The target was interleukin-4, a cytokine, from the bony fish group Clupeocephala.

Target sequence: MRTFLLLVLTLVPVSESKLKIDEILLMEIIQSVNGILNGKGEKMDLDQFIPDIYETGHYSKKTLCQAGMALKGKIPSRSHLQRQLNAYAAYTGTGNCSVSTSGECTMKEFLEKTKACCHYLYSAQRT

Starting binder, a 68-residue minibinder: QEEPSPEEIAQMFAQVQQQLSNAAEMAEEFRSVGLSEEDLEDPMDYVQDRIERIRAEYRRVLELARQQ

The site lay across the target's helices, with a hydrophobic patch of I21, I24, L25, A87, A90 and Y91 beside the polar E28, H80 and R83. The binder faced it with two helices. All structures and binding outcomes here were computed from models of the complex, not measured.

The starting binder served as the first template and received N22Q/M26I on helix 1. N22 had grazed target L19, while M26 lay against target I21 and I24. The pair was predicted to be advantageous and became the template. The pose shifted, Q22 reached target I24, and I26 kept methionine's partners. Longer reach or firmer branched packing may have helped.

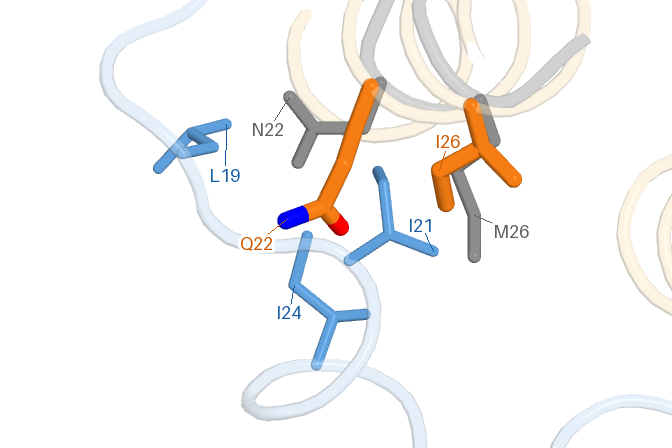
N22Q/M26I near target L19, I21 and I24, with old side chains gray, new ones orange and target residues blue. Each close-up shows one of several predicted models, with close polar atoms joined by dashes; a bond that most other predictions lack is treated as absent in the text.

In S21I/Y46R, S21 on helix 1 had no steady partner, whereas Y46 on helix 2 packed against target L25, E28, Q84 and A87 and hydrogen-bonded to E28. The change was predicted to be severely damaging, and no reliable pose emerged. Arginine was probably a poor substitute for a ring on this partly hydrophobic surface.

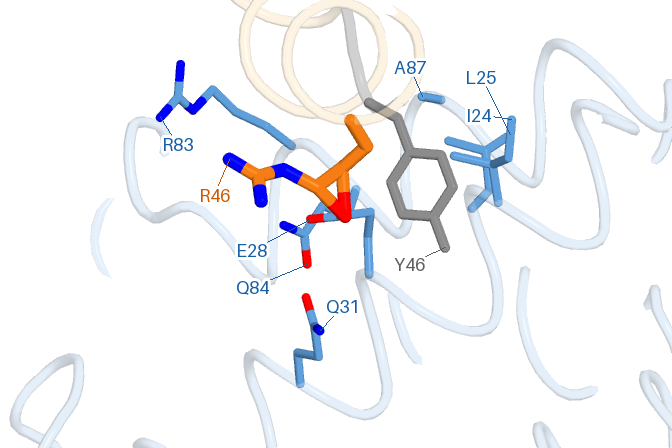
Y46R among target L25, E28, Q84 and A87.

I26T/R50K altered the isoleucine touching target I21 and I24 and a helix 2 arginine paired with target E28. This variant was expected to be a weaker binder. K50 kept the salt bridge, but T26 touched only I21, and binder D45 lost its backbone hydrogen bond to target R83. Smaller, more polar threonine may have covered the patch less well.

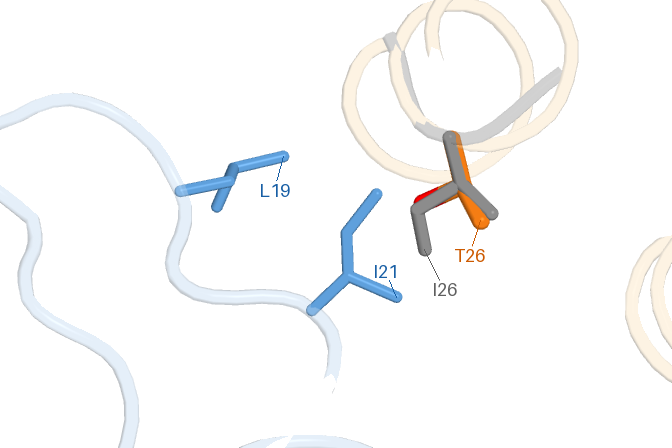
I26T beside target L19 and I21.

E57Y/R60A replaced two helix 2 residues that lacked steady target contacts. A stronger binder was predicted, and it became the template. In a shifted pose, Y57 met target L7 while A60 stayed free. Binder Q19 and R50 gained target L11, and Q22 gained V14. Engaging this hydrophobic N-terminal stretch plausibly helped, though neither mutation was tried alone.

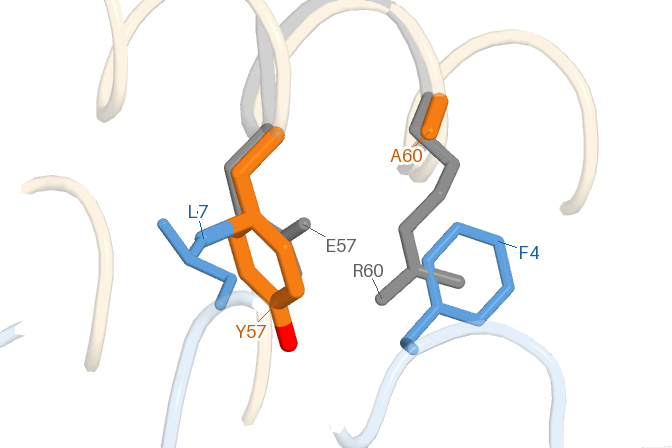
E57Y/R60A near target F4 and L7.

D49E lengthened a helix 2 aspartate that hydrogen-bonded to target H80, formed a salt bridge with R83 and packed against both. It was predicted to be highly damaging. The complex could not be modelled with confidence. Since the charge was unchanged, the carboxylate's exact position appeared to matter.

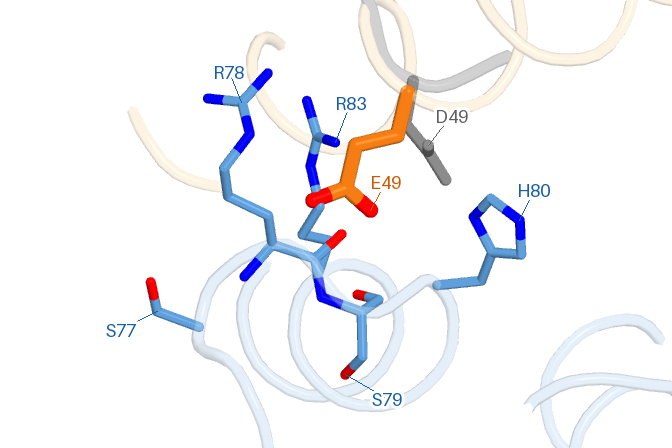
D49E beside target H80 and R83.

V33F/P43L enlarged V33, on helix 1 against target Y91, and P43, on helix 2 against target A90. The prediction was a much weaker binder. L43 reached A87, A90 and Y91, and binder R53 gained a salt bridge to target E28. However, F33 had no steady contact, and binder R50 lost a hydrogen bond to the target's V12 backbone. Either larger side chain may have fitted poorly.

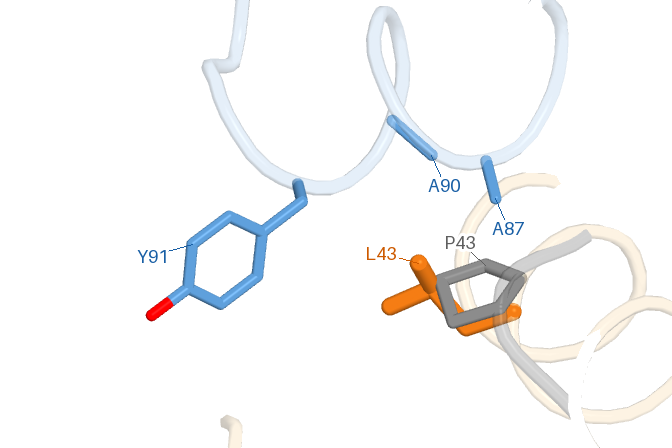
P43L facing target A87, A90 and Y91.

Y46W/E52W changed the tyrosine over target L25, E28, Q84 and A87, and a helix 2 glutamate paired with target R78 and R83. This was predicted to be very damaging. The pose moved, and W46 kept a hydrogen bond to E28 but traded Q84 for I24. W52 found no partner, and R50 lost its bond to target V12. The bulkier ring, the lost salt bridges or both could have been responsible.

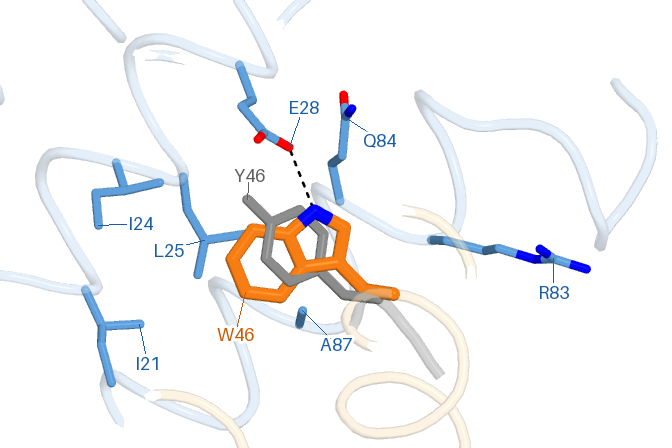
Y46W among target I24, L25, E28, Q84 and A87.

Next came F30I/R53V. F30 on helix 1 rested on target I21 and Y91, while R53 on helix 2 hydrogen-bonded to target T10 and lay against H80. Binding was expected to be far weaker, with no dependable pose. Both replacements were shorter and perhaps fell short of those partners.

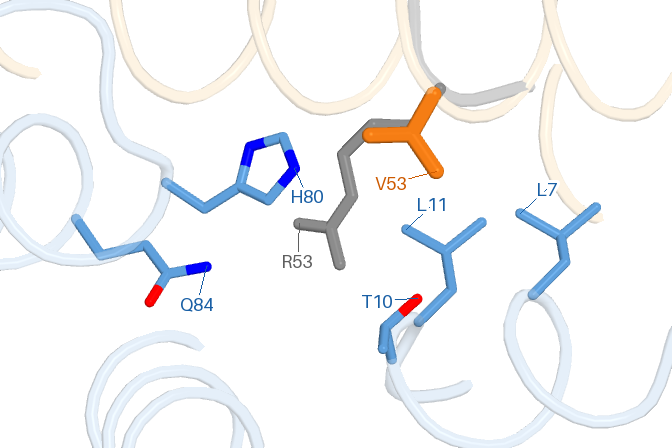
R53V near target T10, L11 and H80.

E2W/D45V changed a residue in the binder's N-terminal loop that brushed target M1 and R2, and a helix 2 aspartate that held target R83 by a salt bridge and a backbone hydrogen bond. The pair was predicted to be severely damaging, leaving the pose uncertain. Removing an acid beside R83 seemed the likelier cause.

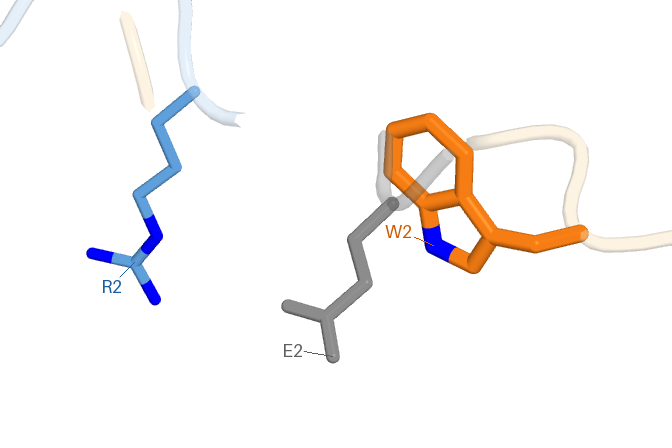
E2W beside target R2.

R53K changed only the arginine that bonded to target T10 and touched H80. A far weaker binder was expected, and no convincing complex formed. Positive charge was evidently not enough, perhaps because lysine could not reproduce arginine's hydrogen-bond geometry.

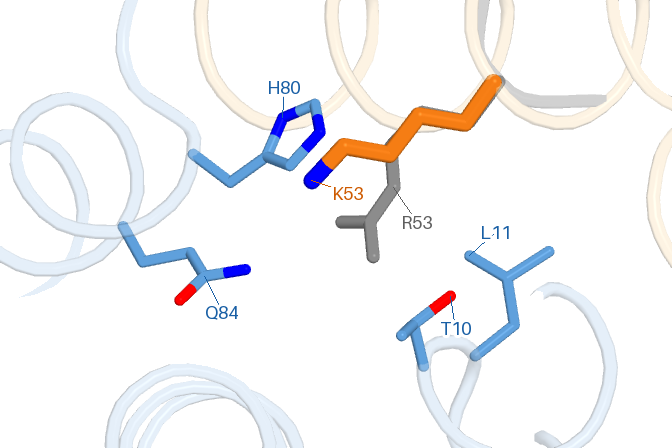
R53K near target T10, L11, H80 and Q84.

F30Y/D49Y put tyrosines in place of the ring on target I21 and Y91 and the acid at target H80 and R83. The predicted damage was large, with no trustworthy pose. Given D49E, disturbing position 49 may have sufficed.

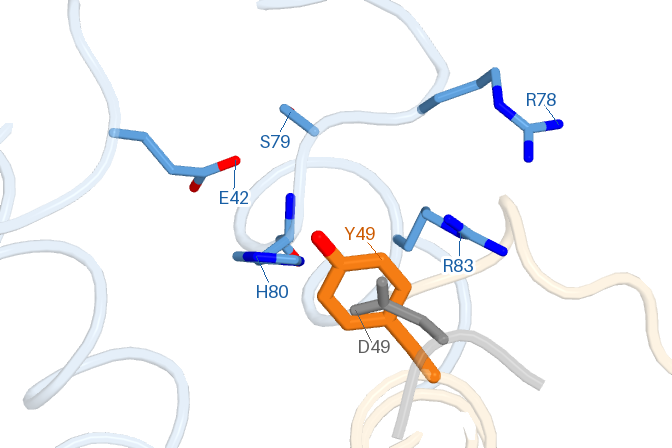
D49Y near target R78, H80 and R83.

F30Y/D39S combined the same ring change with a mutation of D39, on helix 2, which just skimmed target A90. It was expected to bind much more weakly and could not be placed reliably. With D49 intact, suspicion fell on a hydroxyl entering the hydrophobic patch, although D39S could have contributed.

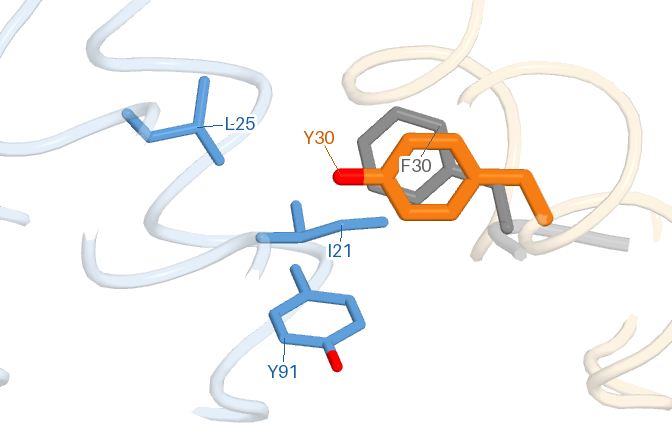
F30Y beside target I21, L25 and Y91.

E25K/E52D reversed a helix 1 charge that lightly touched target V14 and L19, and shortened the acid paired with target R78 and R83. The pair was predicted to be tolerated, without gain, so the template stayed. K25 still grazed L19, while D52 lost both salt bridges. Those bridges therefore seemed dispensable, pointing back to W46 as a likely problem in Y46W/E52W.

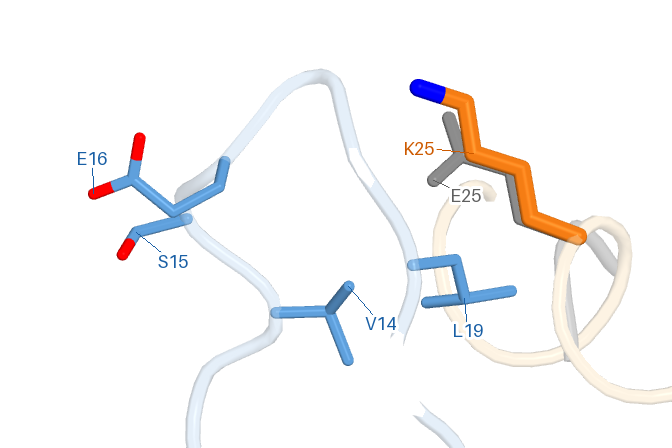
E25K near target V14, E16 and L19.

P43V replaced only the proline on target A90. It was predicted to be advantageous and was carried forward. V43 covered target A87, A90 and Y91, binder D39 settled on A90, and A60 met target L5. Lost were the contacts of binder V33, R50 and Y57 with target Y91, V12 and L7, respectively. Valine probably filled this shallow surface better than proline. L43 had reached the same partners, so its variant may have suffered from extra bulk or from F33.

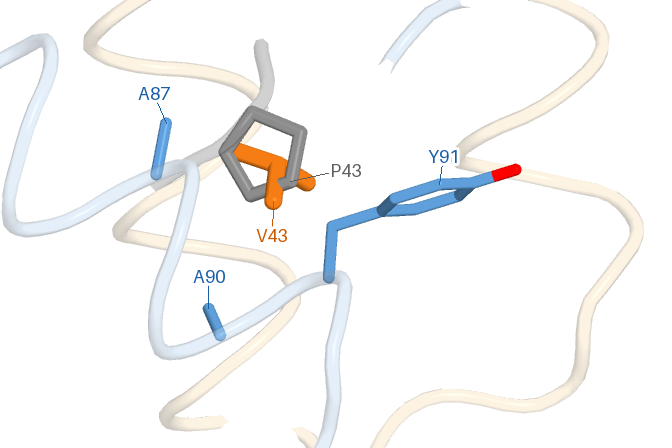
P43V against target A87, A90 and Y91.

D42I/R53Q changed a helix 2 aspartate on target N86 and the arginine that now bonded to target L9, T10 and E28 and lay against L11 and H80. Predicted binding was essentially unchanged, and the template was retained. I42 added target A90, while Q53 kept only the L11 and H80 packing. Binder V43, Y46 and A60 also lost some packing. Isoleucine may have compensated, or this template may have depended less on arginine, but the contacts did not settle why glutamine fared better than lysine.

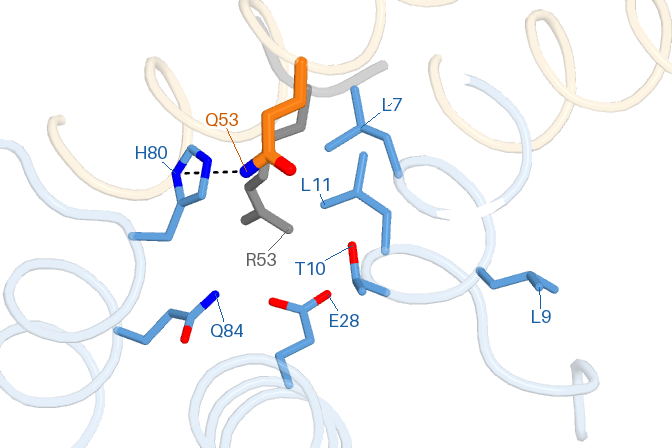
R53Q near target L9, T10, L11, E28 and H80.

V43F/D49P altered the valine over target A87, A90 and Y91 and the aspartate bonded to target H80 and R83. The variant was expected to be a far weaker binder and had no settled pose. Proline removed the acid and could have bent helix 2, while phenylalanine may have crowded its site.

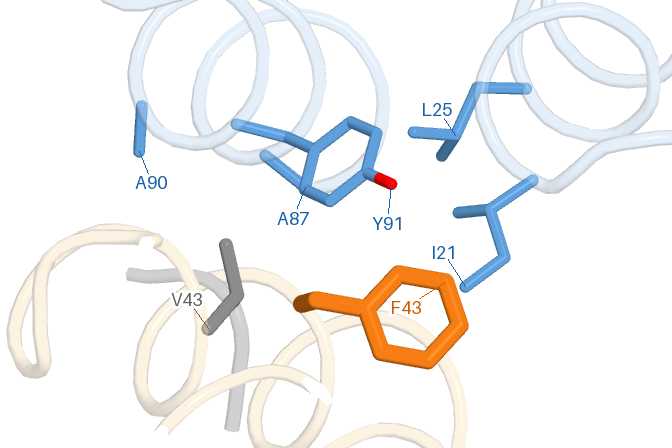
V43F facing target A87, A90 and Y91.

In E29Q/Y46Q, E29 on helix 1 had packed against target I21 and hydrogen-bonded to Y91, while Y46 spanned target L25, E28, Q84 and A87. Heavy damage was predicted, and the binding mode was unresolved. Loss of the ring was a plausible cause, as with Y46R, though E29 also lost its charge.

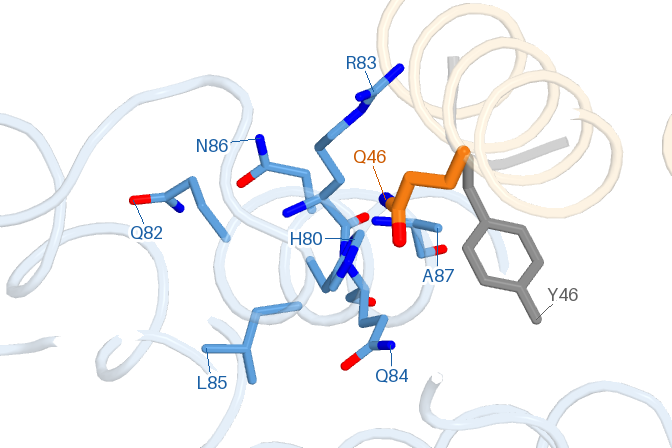
Y46Q near target R83, Q84 and A87.

Q22M/D49N changed the glutamine resting on target V14 and neutralized the aspartate at target H80 and R83. The result was a much weaker predicted binder with no credible pose. Asparagine kept the size but could not form the salt bridge, suggesting that charge mattered too, although Q22M was not tested separately.

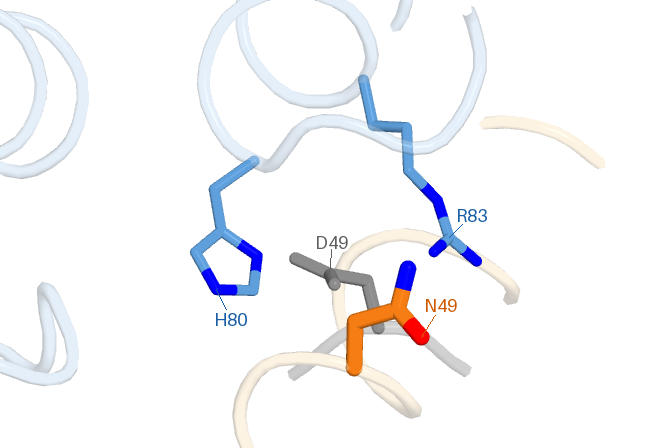
D49N beside target H80 and R83.

The best design carried N22Q/M26I/P43V/E57Y/R60A. It had a confidently modelled interface and was expected to be a far stronger binder than the start.

Final binder: QEEPSPEEIAQMFAQVQQQLSQAAEIAEEFRSVGLSEEDLEDVMDYVQDRIERIRAYYRAVLELARQQ

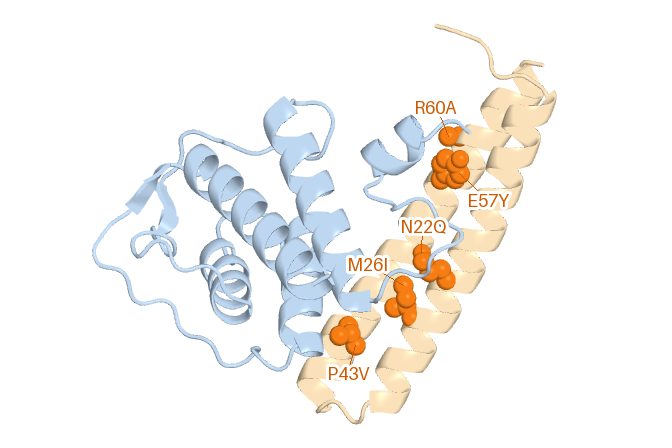
The final complex, with the target pale blue, the binder pale orange and side chains differing from the start as orange spheres.

For this target, the predictions favored close-fitting hydrophobic side chains on the helical patch: binder I26 on target I21, F30 on I21 and Y91, and compact V43 over A87, A90 and Y91. Binder Y46 supplied both a ring against target L25 and A87 and a hydrogen bond to E28.

On the polar side, they favored the short acids D45 and D49 facing target R83, with D49 also bonding to H80, and the arginines R50 and R53 facing target E28. Glutamine at 53 was tolerated alongside D42I. The target's N-terminal leucines suited binder Y57 and A60, which were only tested together.

The predictions argued against changing the length or charge of D49, putting lysine at 53, or replacing F30 or Y46, although the evidence for those two rings came from paired mutations. Binder positions 25 and 52 appeared more forgiving.